Side-chain changes in a minibinder against sirohydrochlorin cobaltochelatase

A tyrosine on an accessible β-strand marked this site on sirohydrochlorin cobaltochelatase from Lentilactobacillus, offering a backbone to pair with and a ring to rest against. A 93-residue minibinder was varied against it, each candidate being made from the running best. All structures and binding outcomes described here were computed predictions and were not measured experimentally.

Target sequence: MDRIKDEGFETVYVQSLHMIPGIEYHRLLQQVTKVRDRFSKVVVGKPMLVSYIDYVKVINFLRGVGGTLADNEAVLFMGHGTSDRAFTAYACLDHMLMGSQHYLGAVESYPDIQFEINRLKKDGITRVRLQPFMLVAGNHAHQDMASDKPTSWKRLLEASGIQVDAQLKGMGEYPFIQQQFIEHLKKQLKEVK

Starting binder sequence: RRFRIEPINPDAPIDVELLSDDDDEVEFRVRLDGHTFRVRIVEDDDGEFFYVVVELDGITFINFVPVTDDDEIVLHVAPQLDDGETYVFIAAD

Here is the predicted structure of the unmutated complex.
Amino acid sequence: MDRIKDEGFETVYVQSLHMIPGIEYHRLLQQVTKVRDRFSKVVVGKPMLVSYIDYVKVINFLRGVGGTLADNEAVLFMGHGTSDRAFTAYACLDHMLMGSQHYLGAVESYPDIQFEINRLKKDGITRVRLQPFMLVAGNHAHQDMASDKPTSWKRLLEASGIQVDAQLKGMGEYPFIQQQFIEHLKKQLKEVK
Amino acid sequence: RRFRIEPINPDAPIDVELLSDDDDEVEFRVRLDGHTFRVRIVEDDDGEFFYVVVELDGITFINFVPVTDDDEIVLHVAPQLDDGETYVFIAAD
């Protein structure tokens, strides 16, 4: 990379493929700063959830997941908790989903699984499609969401009397999600000189 | 340290060929969704990040993947066509 590209003639697209602007996004920005001078143009796309409009678009998408749901059915999305202030995105999304059959919490964060179980039961939900709110259904989705460990969200929901259909399908598999990241990248391209 | 390349859609047929593997750079050729592209993984001099570099149709995409203690790093890829240009998404586990 270094020898040919040190001449500064190459445009580079940096993809911030993160759902929230958390610690990983900020580390990426720091790394870009270290190498920016090696390229004539560097374009950095933003994470999925930065602006209010991002939230509105994502909420409209999330409400379509699971298709037609019976009155006793819901979709519960599981995000991964973070120590970064961006953890507040999960509570915001969950609140914006109120009045629909879609719920969102975050492992080791807020809203937690017990909070969501209480709401699901109050709303008469007996069957849940459980799906990660993560770009890739990786180790956290397998272990914290879908495993047979007594602390997995699947097992906790089942212990509360809710039937679970765990879907190991990352947000990155959806064409809408991919398209939004492309649009975030293109928007930055128009704004970078 | 080991790198494995998988499609973002786990059911998508993918062909991955190792082209080179030396001390600080690994390169694969990937065929996925009718696209052929190369993925180069280069360790940062400080050892804190891998640069994951993909070139497709004259466009260079870079992702930064933090170095971890894991024996294997899985990269999930998806080419996607938009307005006559192909973008390659790279997500790390």

At the start, the binder's sixth strand paired with the backbone of target Tyr13 and Gln15. Its fifth strand faced the target helix bearing Gln31, while its seventh and eighth met the helix bearing Ile182.

The first candidate combined F61W, H76Q, Y87G and I90Y. Binder Phe61 had rested on target Tyr13, His76 on target Val136, and Tyr87 on target Ile182, Leu185 and Lys186, while Ile90 made only glancing contact. It scored far below the starting design and was discarded. No reliable pose emerged, so the loss of the Tyr87 ring was only one plausible cause.

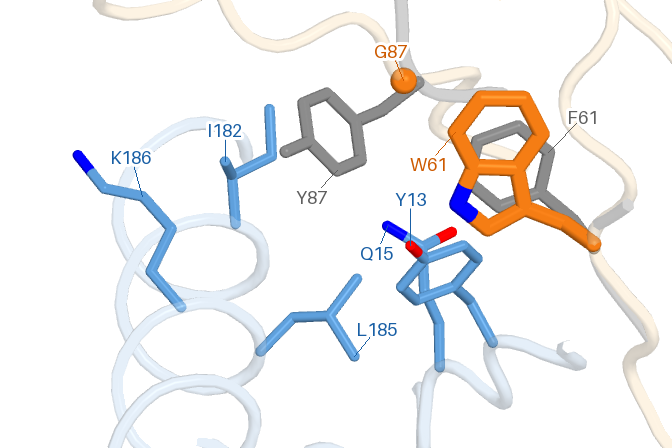
F61W and Y87G near target Tyr13, Ile182, Leu185 and Lys186, with old side chains gray, new ones orange and target residues blue. Dashes in these pictures mark polar contacts in a single prediction; a bond that most other predictions lack is treated as absent in the text.

Next came Y51S and I62V. Binder Tyr51 had touched target Met1 and hydrogen-bonded to Gln31, and binder Ile62, in the pairing strand, had lain against target Val12. The calculation rated the candidate about level with the start, which was retained. Serine only brushed the target, but valine preserved both packing and pairing. A new salt bridge from binder Glu48 to target Lys34 may have offset the missing ring.

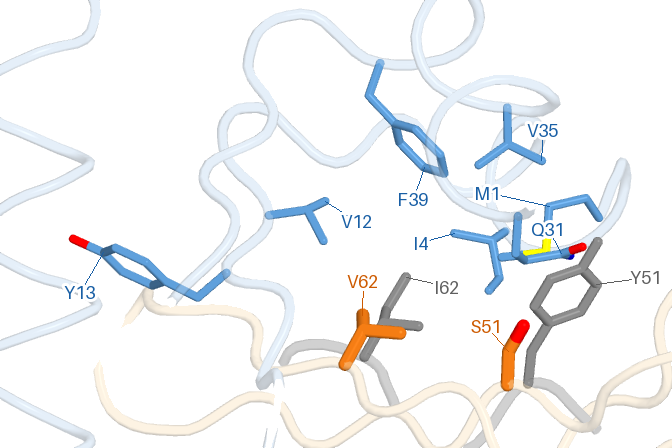
I62V and Y51S beside target Met1, Ile4, Val12 and Gln31.

The third candidate carried I14L and Q80V. Binder Ile14, in a loop, had no lasting contact with the target, whereas Gln80, in the seventh strand, had leaned on target Ile182. This design was predicted to bind better and became the running best. Val80 met both Gln178 and Ile182 of the target. Valine suits a strand and offers a compact nonpolar surface, making it the likelier contributor, although the changes were not separated.

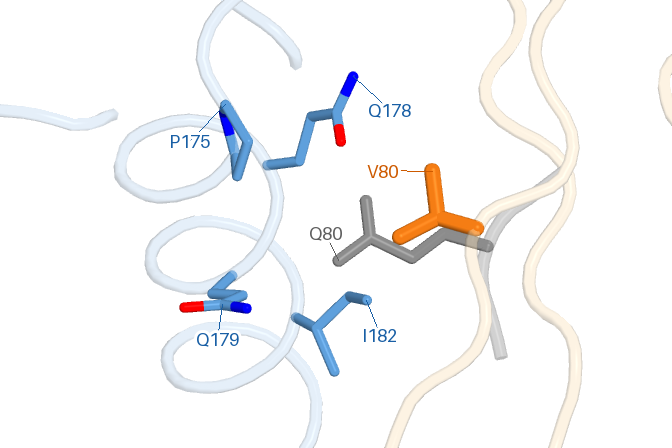
Q80V with target Pro175, Gln178, Gln179 and Ile182.

F61Q was then tried alone, replacing the binder ring that lay on target Tyr13. The calculation favored it, and it was carried forward. Gln61 only grazed target Tyr13 and Gln15, but binder Asn63 gained a hydrogen bond to the backbone of target Gln15, and binder Asp44 gained one to target Gln31. The benefit may have come from these adjustments elsewhere.

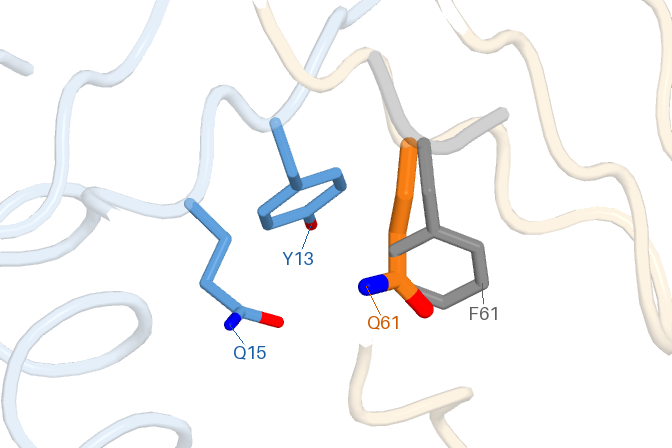
F61Q next to target Tyr13 and Gln15.

The fifth candidate paired E25D with Y51F. Binder Glu25 had formed a salt bridge with target Arg3, and Tyr51 had contacted target Met1 and Ile4 while hydrogen-bonding to Gln31. Predicted binding was far worse, and neither change was kept. Asp25 maintained the bridge, but the binder shifted, Phe51 found no stable contact, and other links to target Gln31 and Lys34 disappeared. That pattern cast suspicion on the loss of the hydroxyl.

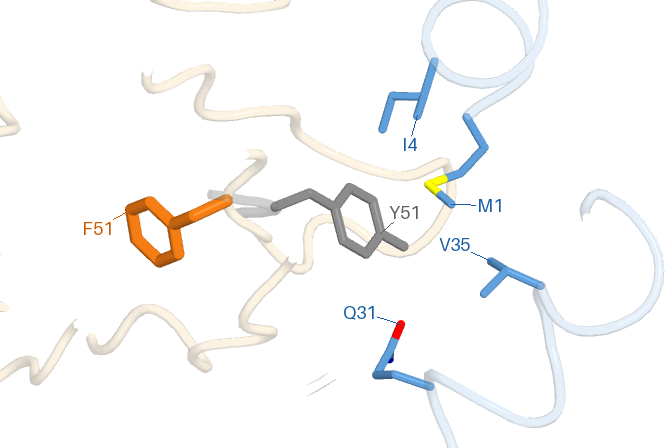
Y51F among target Met1, Ile4, Gln31 and Val35.

F64V and D82S followed. Binder Phe64, in the pairing strand, had covered target Val14, Leu28, Gln31, Val32 and Val35. Binder Asp82, in the seventh strand, had hydrogen-bonded to target Gln179 and formed a salt bridge with Lys186. The pair scored below the running best and was dropped. Val64 reached only target Val14 and Leu28, and Ser82 hydrogen-bonded to target Glu183 and Lys186. Binder Thr60 and Asn63 lost their bonds to the target backbone, suggesting a less well seated strand.

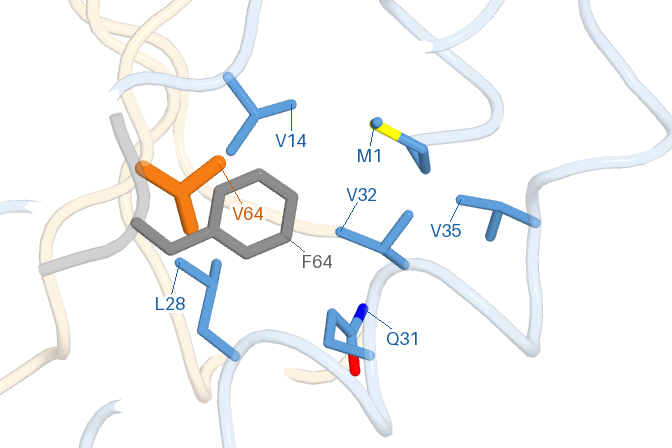
F64V facing target Val14, Leu28, Gln31, Val32 and Val35.

The seventh candidate joined Y51F to A78T. Binder Tyr51 had bridged target Met1, Ile4 and Gln31, while Ala78, in the seventh strand, had scarcely reached target Gln178. It was strongly disfavored by the calculation and set aside. There was no dependable pose to inspect, but a second large loss involving Phe51 strengthened the case against that residue.

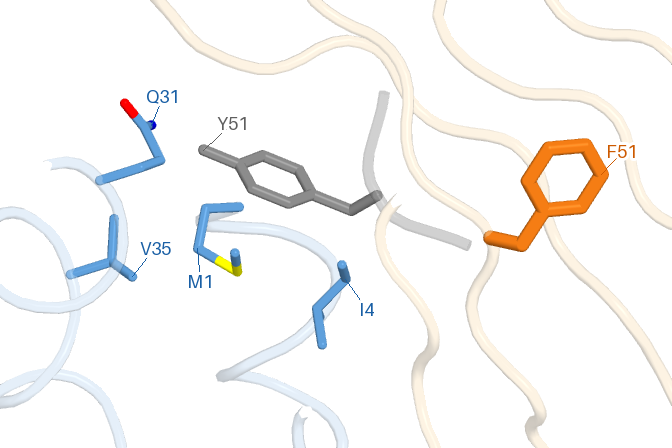
Y51F laid onto the earlier design's pose, with target Met1, Ile4, Gln31 and Val35.

In the eighth candidate, F64Y accompanied D82S, altering the binder's ring near target Leu28 and Val32 and its salt bridge to target Lys186. Predicted binding was essentially unchanged, so the running best stood. Tyr64 covered most of the old patch and reached target Met1, while Ser82 again bonded to target Glu183 and Lys186. This design differed from the sixth only at position 64, so tyrosine suited that setting better than valine, probably by covering more surface.

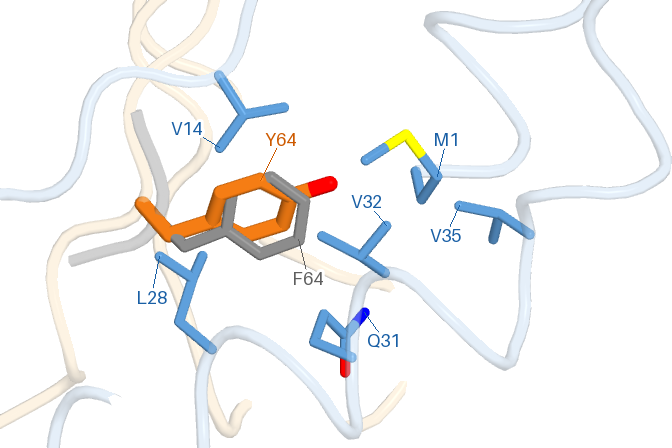
F64Y with target Met1, Val14, Leu28, Gln31 and Val32.

Q61F and I62M changed neighbors in the pairing strand. Binder Gln61 had skimmed target Tyr13 and Gln15, and Ile62 had sat against target Val12 and Phe39. The candidate scored above the running best and replaced it. The restored Phe61 lay on target Tyr13 and Gln15, while Met62 kept the partners and backbone bonds of isoleucine. Only Met62 distinguished this design from the lower-ranked third candidate, so methionine earned the credit over that design. Its flexible chain may have fitted the same surface more comfortably.

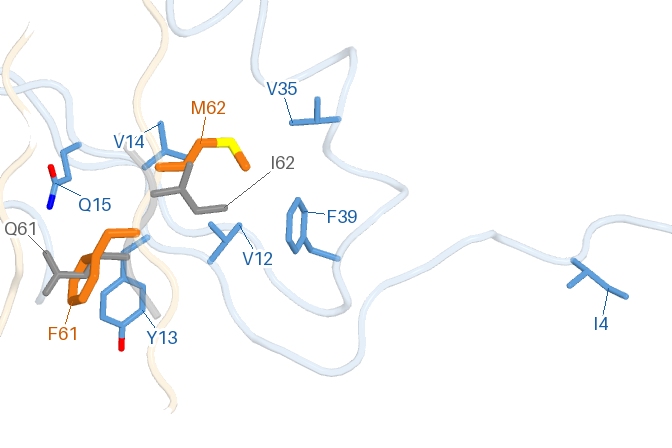
I62M and Q61F alongside target Val12, Tyr13, Gln15 and Phe39.

The tenth candidate brought together P10A, D44Q, F61T and A91Y. In the binder's loops, Pro10 had touched target Glu173 and Asp44 had formed a salt bridge with target Lys34. Binder Phe61 had covered target Tyr13 and Gln15, and Ala91, in the eighth strand, had just reached target Leu17 and Leu135. The calculation showed no clear preference, and the changes were not adopted. Tyr91 settled against target Leu17, Leu135 and Val136 while the other three positions nearly lost contact, so gains and losses may have canceled.

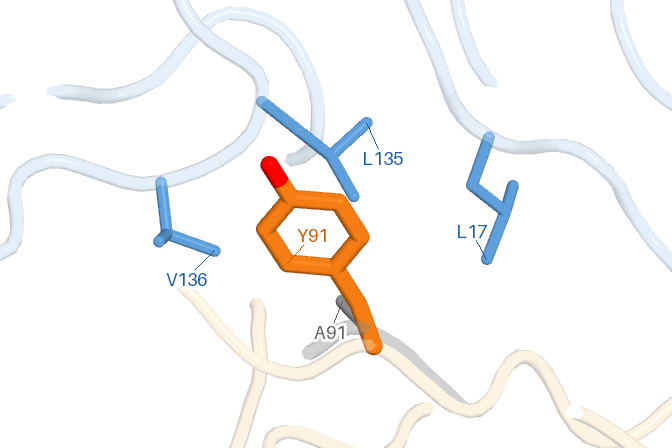
A91Y near target Leu17, Leu135 and Val136.

G58R was next combined with A91M. Binder Gly58 had occupied a loop without persistent target contact, and Ala91 had lain at the fringe of target Leu17 and Leu135. The design was predicted to bind worse and was not kept. Met91 contacted target Leu135, Val136 and Gly172, but the binder's Ile8 and Pro10 lost their contacts with target Gly172 and Glu173, respectively, and Arg58 found no partner. Methionine may have displaced those residues, or the loop at position 58 may have needed glycine's flexibility.

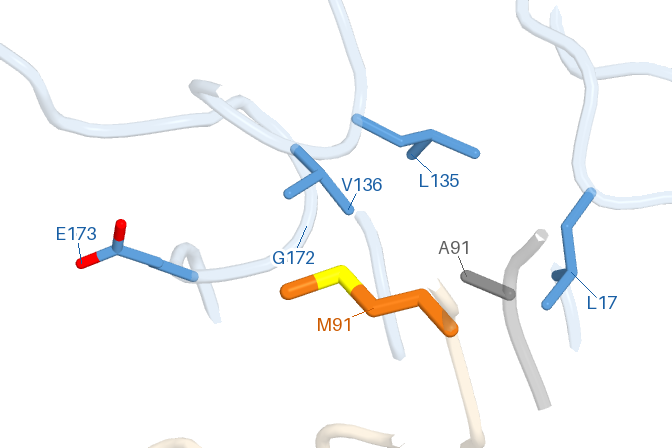
A91M beside target Leu135, Val136, Gly172 and Glu173.

The twelfth candidate contained N9Y and N63L. Binder Asn9, in a loop, had lightly touched target Glu173, and Asn63 had hydrogen-bonded to the backbone of target Gln15. It scored far below the running best, which remained in place. The binder could not be positioned with confidence, leaving the cause uncertain, although a leucine side chain cannot make asparagine's hydrogen bond.

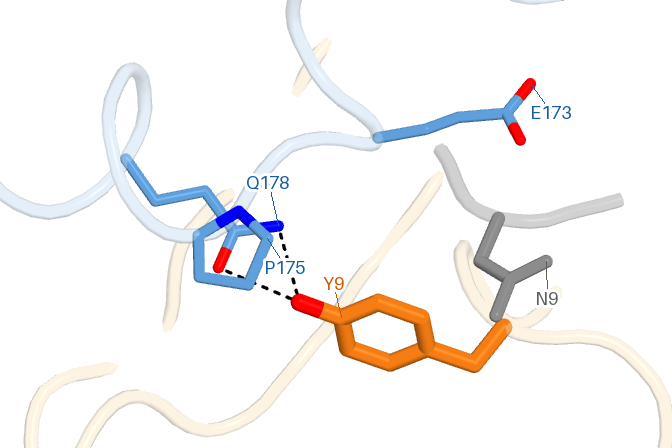
N9Y with target Glu173, Pro175 and Gln178.

D21E, I59R, F64T and D82S made up the thirteenth candidate. Binder Asp21 had no regular target partner, Ile59 had rested on target Tyr13, Phe64 on target Val14, Gln31 and Val32, and Asp82 had paired with the charge of target Lys186. The calculation favored the set, and all four were carried forward. Glu21 stayed out of contact and Arg59 still lay on target Tyr13. Thr64 touched target Leu28 and hydrogen-bonded to Gln31, while Ser82 bonded to target Gln179 and Lys186. Threonine's hydroxyl may have supplied what the similarly shaped valine lacked, but no single change could be credited.

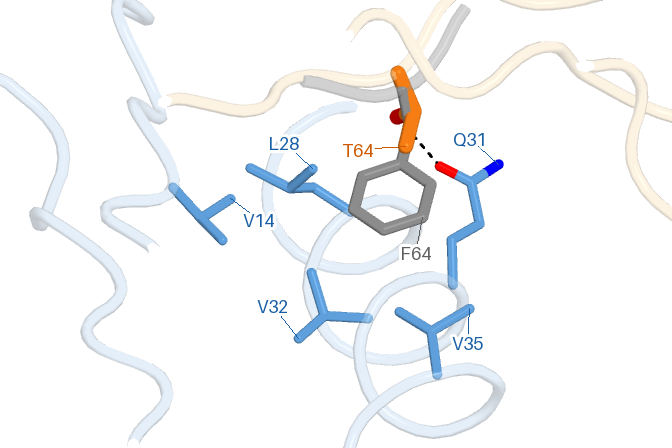
F64T opposite target Val14, Leu28, Gln31 and Val32.

The fourteenth candidate introduced H76F, S82T, Y87G and I90F. Binder His76 had met target Val136, Ser82 had bonded to target Gln179 and Lys186, Tyr87 had spanned target Ile182, Leu185 and Lys186, and Ile90 had grazed target Leu17. Binding was predicted to be far worse, and the set was rejected. Phe76 still met target Val136 and Phe90 reached target Gln15, but Thr82 lacked serine's hydrogen bonds and Gly87 hardly contacted the helix. Glycine removes packing surface and tends to weaken strands, making Y87G a likely cause both here and in the first candidate.

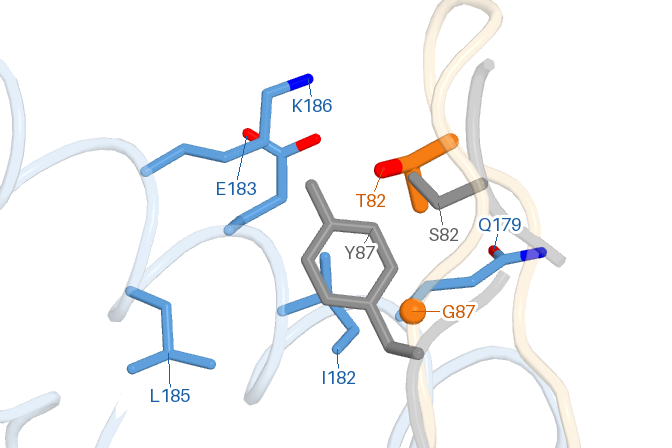
S82T and Y87G by target Gln179, Ile182, Leu185 and Lys186.

Another candidate combined P10S, R40Y, F49R and T60E. Binder Pro10 had touched target Glu173, Arg40 had stood near the like charge of target Arg3, Phe49 had lain on target Gln31 and Lys34, and Thr60 on target Val12. Disfavored by the calculation, it went no further. Ser10 lost contact, although Tyr40 met target Arg3 and Ile4, and Glu60 retained threonine's packing and backbone pairing. Arg49 formed a salt bridge with target Glu24 but also approached target Arg27. Repulsion there may have contributed, but these mixed contacts did not settle the cause.

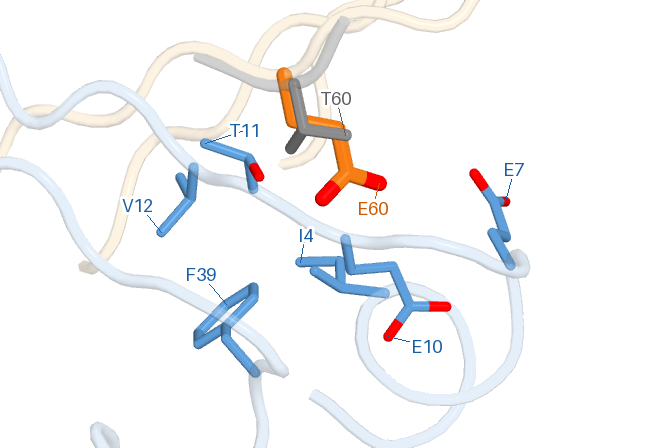
T60E amid target Ile4, Glu7, Glu10 and Val12.

V80A shortened the binder side chain that had lain against target Gln178 and Ile182. It scored below the running best, and valine was retained. Alanine scarcely reached either residue. Because this change stood alone, it showed that valine was preferred here, probably for filling the space against the helix.

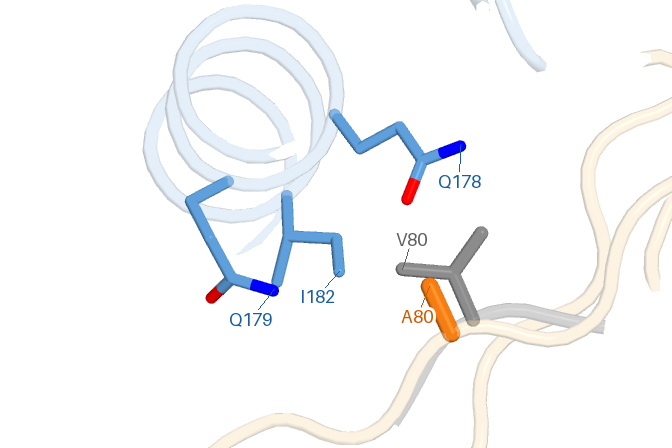
V80A with target Gln178, Gln179 and Ile182.

The best design overall was the thirteenth candidate, which differed from the start by I14L, D21E, I59R, I62M, F64T, Q80V and D82S. It was predicted to bind far better than the starting design, and its interface was modeled with confidence.

Final binder sequence: RRFRIEPINPDAPLDVELLSEDDDEVEFRVRLDGHTFRVRIVEDDDGEFFYVVVELDGRTFMNTVPVTDDDEIVLHVAPVLSDGETYVFIAAD

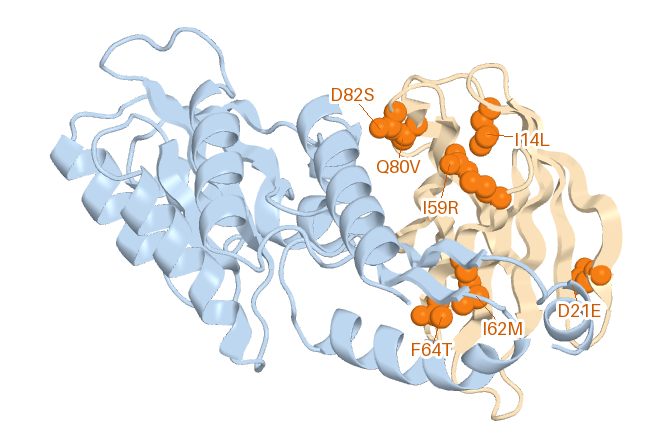
The whole final complex, with the target pale blue, the binder pale orange and side chains that differ from the start as orange spheres.

Taken together, the predictions favored a binder strand paired with the target backbone at Tyr13 and supported on both sides. Within that strand they preferred methionine to isoleucine at position 62 and retained Asn63, which bonded to target Gln15. Binder position 61 did not require a ring. Position 64 accommodated an aromatic residue or, alongside other changes, a threonine bonded to target Gln31. Against the target's Ile182 helix, the favored binder had a compact nonpolar Val80, a hydrogen-bonding residue at 82 and the broad ring of Tyr87. On the opposite flank it kept Tyr51, although serine was tolerated in one pairing.

The most direct computed warnings were against alanine at binder position 80 and valine at 64. Phenylalanine at 51 and glycine at 87 each appeared in two strongly disfavored candidates, and leucine at 63 in one. Those three were never tested alone, but the predictions favored avoiding them.